# Designing a nanobody against an HTH arsR-type domain-containing protein

The target, an HTH arsR-type domain-containing protein from Halobacteriales: MVRDLADDAPELQDVLDALDDPACRRIIMELRDPMTARELADATDIPLSTLYRKLDMLSEASLVDERTEIREDGHHTSRYRITVESVNISLTDDREFDVSIDRPPETTDERLERLWTEVRKET

The starting nanobody, numbered sequentially along the chain: QVQLQESGGGLVQAGGSLRLSCAASGRRPDFGKMGWFRQAPGKEREFVATVRFPYNITVYADFVKGRFTLSRDNAKNMVYLQMNSLKPEDTAVYYCGAKRMRGGGLSENYYLYWGQGTQVTVSS

Backbone model:
């Protein structure tokens, strides 16, 4: 079972708000590989509480997502990754703005992790 | 666009119980974290309880621990707050909040979506 993030397109205002925010842009530029919030805070010099709010902005814009892992000690750790290659904004025939996100190709590991998470939700 | 709708509020005698419900609908209703907050007249909105998905990890404010239980119905996109042993001090408008990601703190300013609230009144 595969879910395509393109089916969950963000609102234009959420994308504009995220991209207008300097901290959000800094986070995007730092996310070459999946990182924890603490790793991102260290890399960007953004306080951790502020960083979480920016990550939520980026998630509403469909620019970042979150993967949660259970560690051996039972605690949960989240990693964040980029979900965008490009953002397209266009004006439709009905004179409404439309936004779409082109995503990077999903890796095999990412696909398996998503499917595993879906199985857990159903139990 | 996300919609949250609270229900289950009302008038109850001290020591009584109420069950609040929060229904999530609309676009992308899967959230990483949902919570209950309350606001008494003249006071700031305060944290009551949260749940983080998918493993339903719950956290309660100290003042309600043991009396309130947060639960979830995955099939209906519903979150519930069972409130027992209610006190007059619990009188407030109760709000359901939600955010996309499970990370972040407990305070209201981490939440992006809110319902309209449901009134809970506990008489002595």
């Amino acid at each position: 079972m595969v879910r395509d993030l393109a089916d969950d397109a963000p609102e234009l205002q959420d994308v504009l708000d995220a991209l207008d925010d300097p901290a959000c842009r800094r986070i995007i530029m730092e996310l070459r590989d999946p990182m924890t919030a603490r790793e991102l805070a260290d890399a960007t010099d953004i306080p951790l509480s502020t960083l979480y709010r920016k990550l939520d902005m980026l998630s509403e814009a469909s620019l970042v997502d979150e993967r949660t892992e259970i560690r051996e000690d039972g605690h949960h750790t989240s990693r964040y990754r980029i979900t965008v290659e490009s953002v397209n904004i266009s004006l439709t025939d009905d004179r409404e703005f439309d936004v779409s996100i082109d995503r990077p190709p999903e890796t095999t590991d990412e696909r398996l992790e998503r499917l595993w998470t879906e199985v857990r939700k159903e139990t | 666009q996300v919609q949250l709708q609270e229900s289950g509020g009302g008038l109850v005698q001290a020591g009584g119980s109420l069950r609040l419900s929060c229904a999530a609908s609309g676009r992308r209703p899967d959230f990483g974290k949902m919570g209950w907050f309350r606001q008494a007249p003249g006071k700031e909105r305060e944290f009551v309880a949260t749940v983080r998905f998918p493993y339903n990890i719950t956290v309660y404010a100290d003042f309600v621990k043991g009396r309130f239980t947060l639960s979830r119905d995955n099939a209906k996109n519903m979150v519930y707050l069972q409130m027992n042993s209610l006190k007059p001090e619990d009188t407030a408008v109760y709000y359901c909040g939600a955010k996309r990601m499970r990370g972040g703190g407990l305070s209201e300013n981490y939440y992006l979506y809110w319902g309209q609230g449901t009134q809970v009144t506990v008489s002595s």

All structures and binding outcomes here are computer predictions, not measurements.

## 1. L106V

What happens when L106, in the binder's CDR3 loop, is shortened to valine?

Prediction: Binding is expected to stay about the same. Neither version settles into a reliable pose on the target, so there are no contacts to compare. The starting design remains the reference, the best so far and the basis for the next candidate.

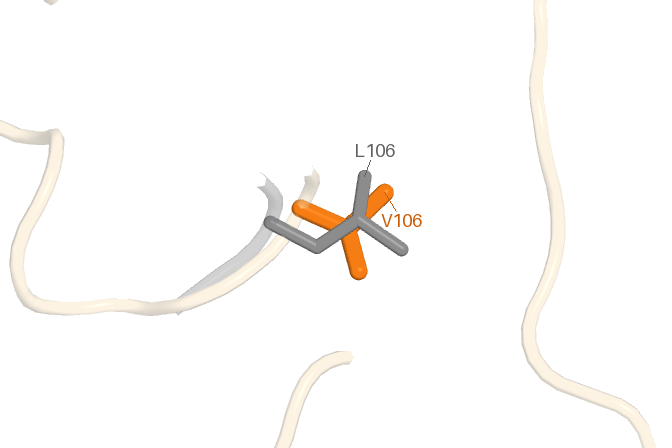
L106V, with no target residue close enough to draw; close-ups show old side chains in gray, new ones in orange and target residues in blue. These views use one predicted model apiece and draw its polar contacts as dashes; the text counts only contacts that most of the models share.

## 2. M101V+G103S

How does CDR3 respond to a branched valine at 101 and a serine in place of the flexible G103?

Prediction: The pair is expected to hurt binding. With the pose uncertain before and after, neither mutation can be tied to a lost interaction. Both are dropped.

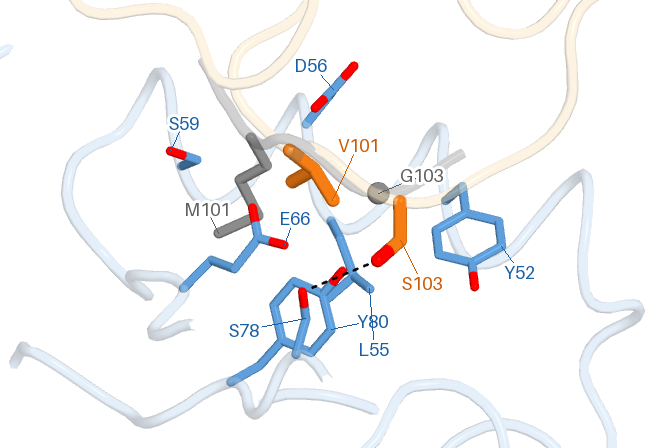
M101V+G103S, with target residues including Y52, L55, E66 and Y80.

## 3. R102Y

What if the positively charged R102 in CDR3 becomes an aromatic tyrosine?

Prediction: This candidate is expected to be a weaker binder. Its placement on the target is also too uncertain to explain the result, and the reference keeps R102.

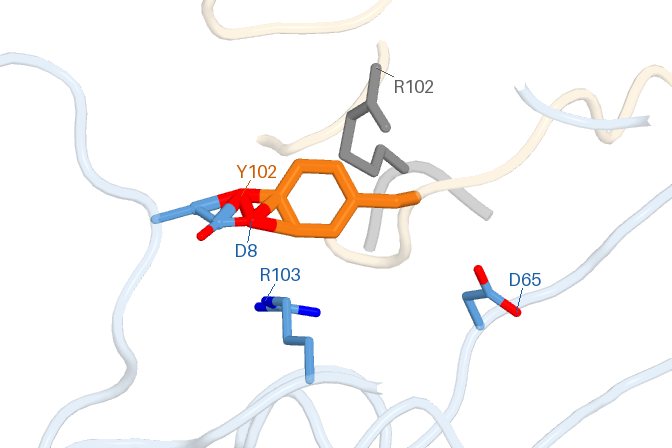
R102Y, with target residues D8, D65 and R103.

## 4. Y110F

Does it matter if Y110 in CDR3 loses its hydroxyl group?

Prediction: Y110F is predicted to improve binding. The nanobody now takes a well-defined pose, with F110 resting against S49 and Y52 on a target helix. Phenylalanine may suit this patch because it keeps the ring without a polar group to bury, though the tyrosine has no dependable pose for comparison. This candidate becomes the reference.

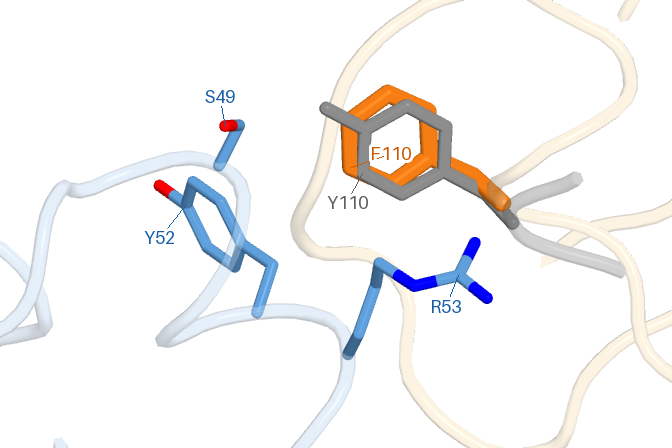
Y110F, with target residues S49, Y52 and R53.

## 5. K99H+G104I+N109D

What follows when CDR3 takes histidine at 99, a bulky isoleucine at 104 and an acidic aspartate at 109?

Prediction: The combination is expected to hurt badly. In the reference, binder K99 forms a salt bridge with target D56, G104 grazes target Y52, and the backbone of N109 hydrogen-bonds to target R53. The candidate has no clear pose. Histidine, shorter and mostly uncharged, probably cannot keep the salt bridge, but its effect is not isolated. The reference stands.

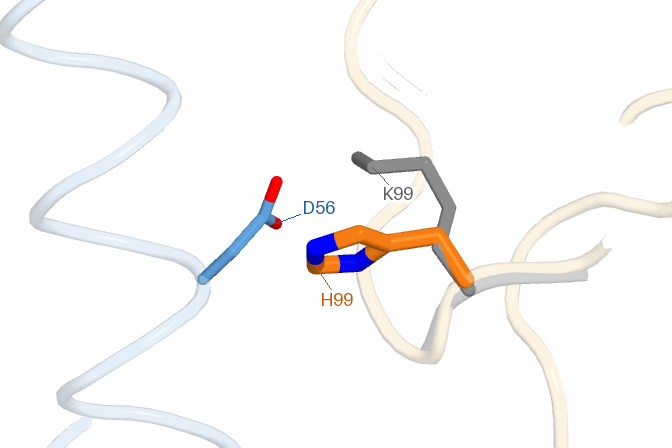
K99H, with target residue D56.

## 6. M101V+G104D

How does valine at 101 fare when its CDR3 partner is aspartate at 104?

Prediction: This is expected to be a much weaker binder. M101 of the reference nestles among target L55, S59, V64, D65, E66 and Y80, whereas the candidate cannot be placed reliably. Valine may be too short to fill that site, and aspartate may restrict a loop that needs glycine's flexibility. Neither is kept.

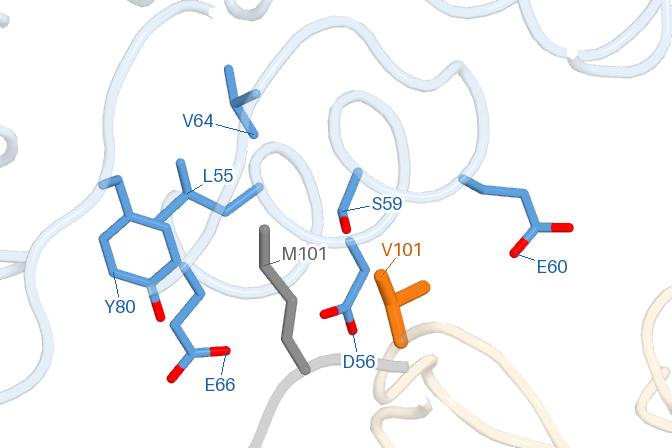
M101V, with target residues including L55, V64, E66 and Y80.

## 7. P29D

Over in CDR1, what does exchanging the rigid P29 for aspartate do?

Prediction: P29D is predicted to impair binding severely. The proline makes no lasting contact with the target, yet the defined pose disappears without it, so direct contacts do not explain the result. Proline may hold CDR1 in shape, or the added charge may be unwelcome. P29 stays.

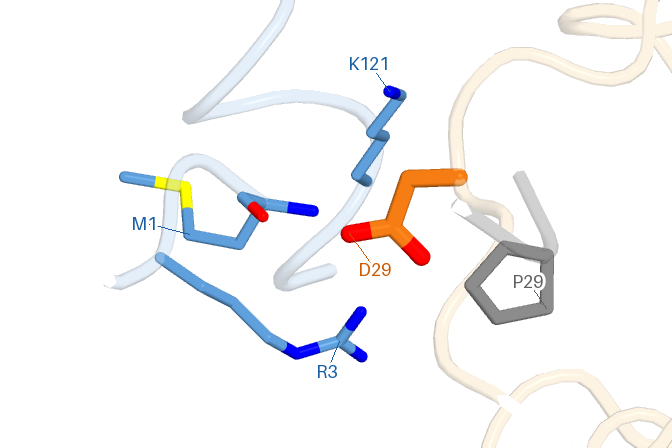
P29D, with target residues M1, R3 and K121.

## 8. R27L+R102H+G104W

What if R27 in CDR1 becomes leucine while CDR3 takes histidine at 102 and tryptophan at 104?

Prediction: A far weaker binder is expected. Binder R27 normally hydrogen-bonds to the backbone of target A9. R102 lies against E66 and T68 on a target strand, its backbone bonding to E66. No trustworthy pose survives the mutations. Leucine's side chain cannot donate a hydrogen bond, histidine has less reach and tryptophan may crowd the loop, so any of them could contribute. All are discarded.

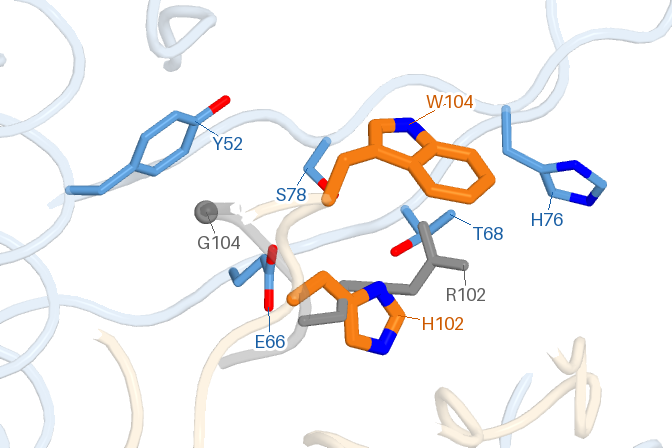
R102H+G104W, with target residues Y52, E66, T68, H76 and S78.

## 9. M101N+R102Q+G104V

How do polar amides at 101 and 102, together with valine at 104, suit CDR3?

Prediction: These mutations are expected to hurt greatly. The reference sets M101 against target L55 and Y80 and R102 along target E66 and T68, but the candidate's position is unresolved. A short, polar asparagine is plausibly a poor substitute for methionine in this partly hydrophobic site, although the other mutations may matter as much. The reference is unchanged.

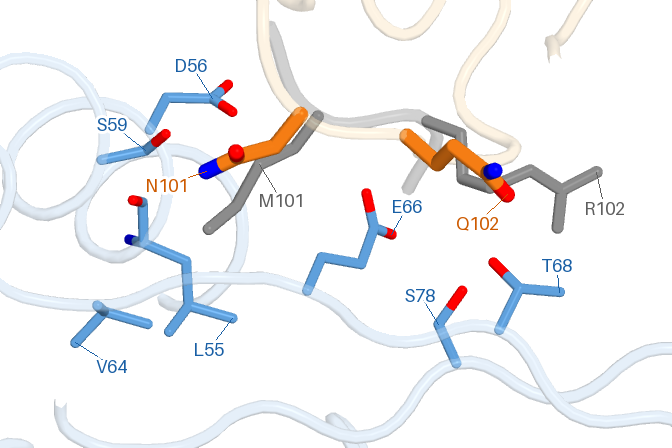
M101N+R102Q, with target residues including L55, V64, E66 and T68.

## 10. R28N+G103F

What comes of shortening R28 in CDR1 to asparagine and giving position 103 in CDR3 a phenyl ring?

Prediction: The pair is predicted to impair binding sharply. In the reference, R28 leans on target D8 and hydrogen-bonds to target S62 and the backbones of S59 and E60. The backbone of binder G103 bonds to target E66. The mutated binder has no settled pose. Asparagine may fall short of arginine's partners, but this candidate cannot separate the two effects, and it is set aside.

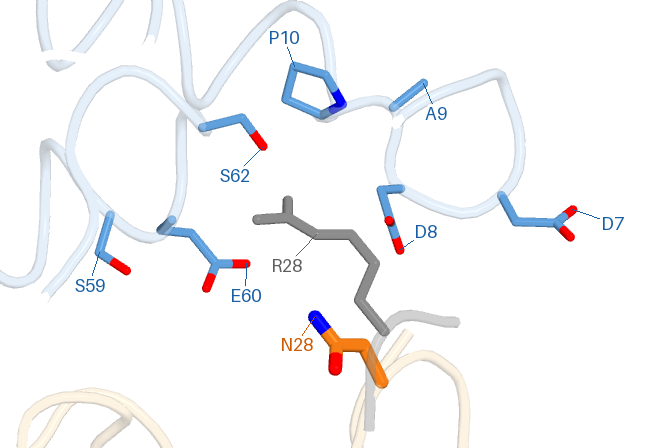
R28N, with target residues including D8, S59, E60 and S62.

## 11. D30N+L112I

What is the effect of neutralizing D30 in CDR1 and swapping L112 in CDR3 for its isomer, isoleucine?

Prediction: Together they are expected to help. Binder D30 only brushes target M1 and R3, and N30 has no persistent partner. I112 sits against target D56 and E60, as leucine did. These contacts explain little. Removing a negative charge may suit this acidic target, but neither mutation can be credited alone. Both enter the reference.

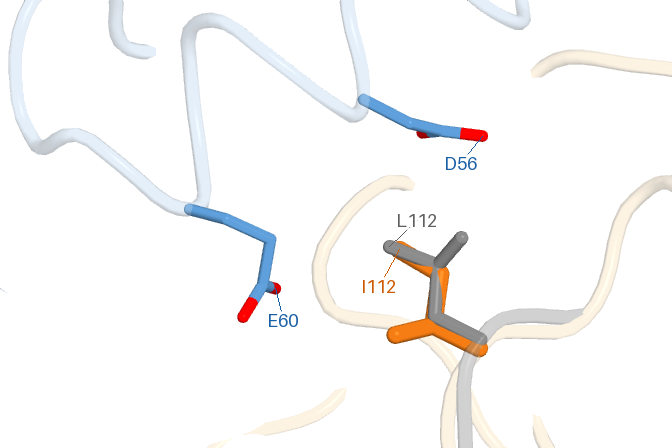
L112I, with target residues D56 and E60.

## 12. N109D+I112S

What if CDR3 now carries aspartate at 109 and a small, polar serine at 112?

Prediction: The candidate is expected to be a much weaker binder. In the reference, N109 lightly touches target R53 and I112 covers target D56 and E60. After the change, the pose becomes uncertain. Lost packing is a possible cause, but there are no dependable new contacts to confirm it. The pair is not adopted.

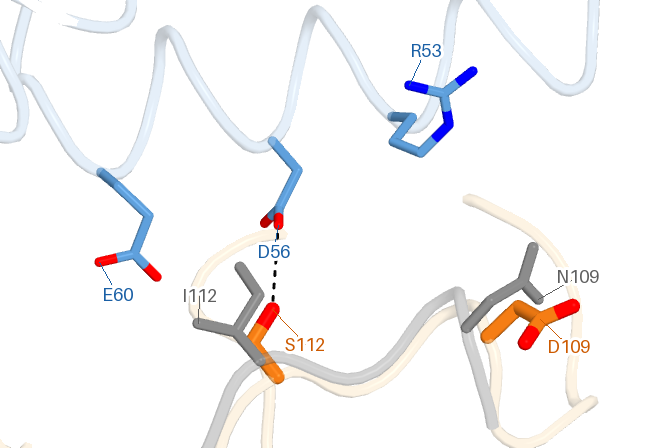
N109D+I112S, with target residues R53, D56 and E60.

## 13. Y55D+N109D+I112S

How does the same pair behave when Y55 in CDR2 also becomes aspartate?

Prediction: This combination is predicted to improve binding. Binder D55 gives up the tyrosine's contact with target H76. The backbone of D109 hydrogen-bonds to target R53, and S112 both touches and hydrogen-bonds to target D56, a natural partner for a hydroxyl.

The interface shifts elsewhere too. Binder R100 gains packing and a backbone hydrogen bond with target D56. Binder R28 trades its bonds to target E60 and S62 for one to the S59 backbone, and binder R27 releases the backbone of target A6.

Only Y55D separates this candidate from the previous one, so it makes the difference in this setting. Since D55 has no steady partner, it may act indirectly by letting the binder reseat. All three mutations are carried forward.

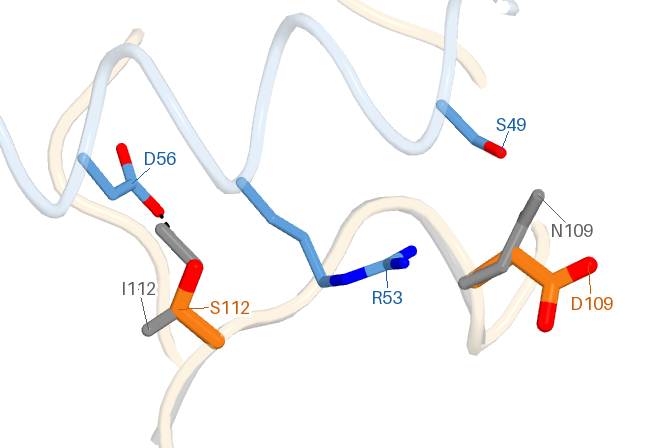
N109D+I112S, with target residues S49, R53 and D56.

## 14. E108A

What does trimming the acidic E108 in CDR3 to alanine do?

Prediction: The result is expected to be a stronger binder. Neither side chain contacts the target consistently, so contacts offer no explanation. Reduced repulsion from the acidic target or from the binder's own D109 is one possibility. A108 joins the reference.

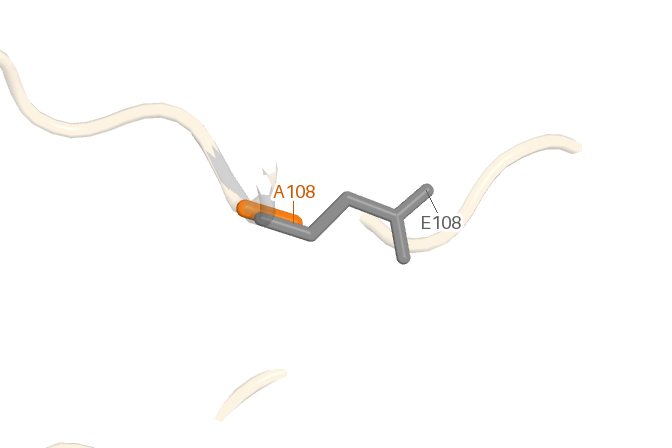
E108A, with no target residue near enough to draw.

## 15. R100L+G103F

What happens when CDR3 takes hydrophobic side chains, leucine at 100 and phenylalanine at 103?

Prediction: Binding is expected to be essentially unchanged. L100 loses arginine's salt bridge with target E60, but keeps the backbone bond to target D56 and lies against D56, S59 and E60. F103 exchanges glycine's backbone bond to target E66 for packing against target T68 and S78. Binder R27 gains a salt bridge with target D14, while binder G104 loses its backbone bond to target Y52.

Gains and losses appear to cancel, and the reference stays. The tolerance of F103 here points toward R28N as the problem in candidate 10, though the backgrounds differ.

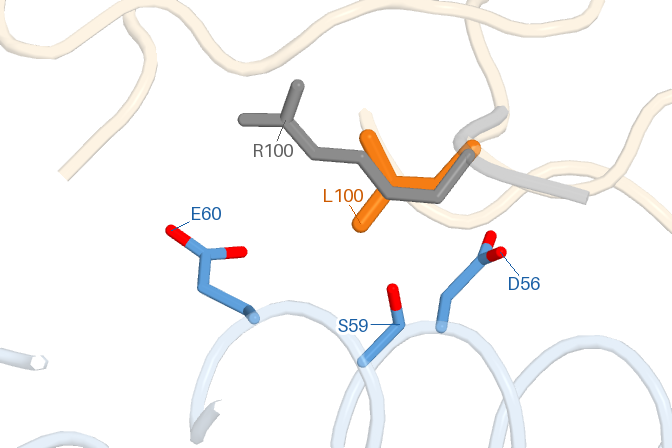
R100L, with target residues D56, S59 and E60.

## The final design and what the target wants

Candidate 14 is the best overall and is expected to be a far stronger binder than the starting nanobody. It carries D30N+Y55D+E108A+N109D+Y110F+L112S.

Final sequence: QVQLQESGGGLVQAGGSLRLSCAASGRRPNFGKMGWFRQAPGKEREFVATVRFPDNITVYADFVKGRFTLSRDNAKNMVYLQMNSLKPEDTAVYYCGAKRMRGGGLSADFYSYWGQGTQVTVSS

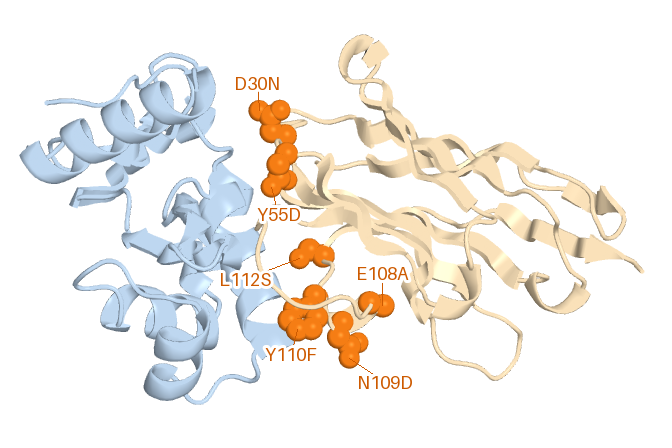
The final complex, with the target in pale blue, the binder in pale orange and side chains that differ from the start as orange spheres.

The predictions favor an interface carried by CDR3 with hydrophobic anchors: phenylalanine at 110 against target L48, S49 and Y52, and a long, flexible methionine at 101 against target Y52, L55, E66 and Y80.

Around these, they favor arginines and hydroxyls facing the target's acids. Binder R100 and Y113 engage target E60, S112 bonds to target D56, and R102 lies along target E66 and T68. Outside CDR3, binder R27 forms a salt bridge with target E11, R28 bonds to the backbone of target S59, and R52 bonds to target H76. The CDR3 backbone also contributes, with G103, G104 and D109 bonding to target E66, Y52 and R53, respectively.

The predictions argue against aspartate in place of binder P29, and against N109D+I112S without Y55D. They also disfavor the replacements tried at binder R27, R28, K99, M101, R102 and G104, although most were made in combinations. The favored binder keeps its long basic side chains, its hydrophobic anchors and a flexible glycine at 104.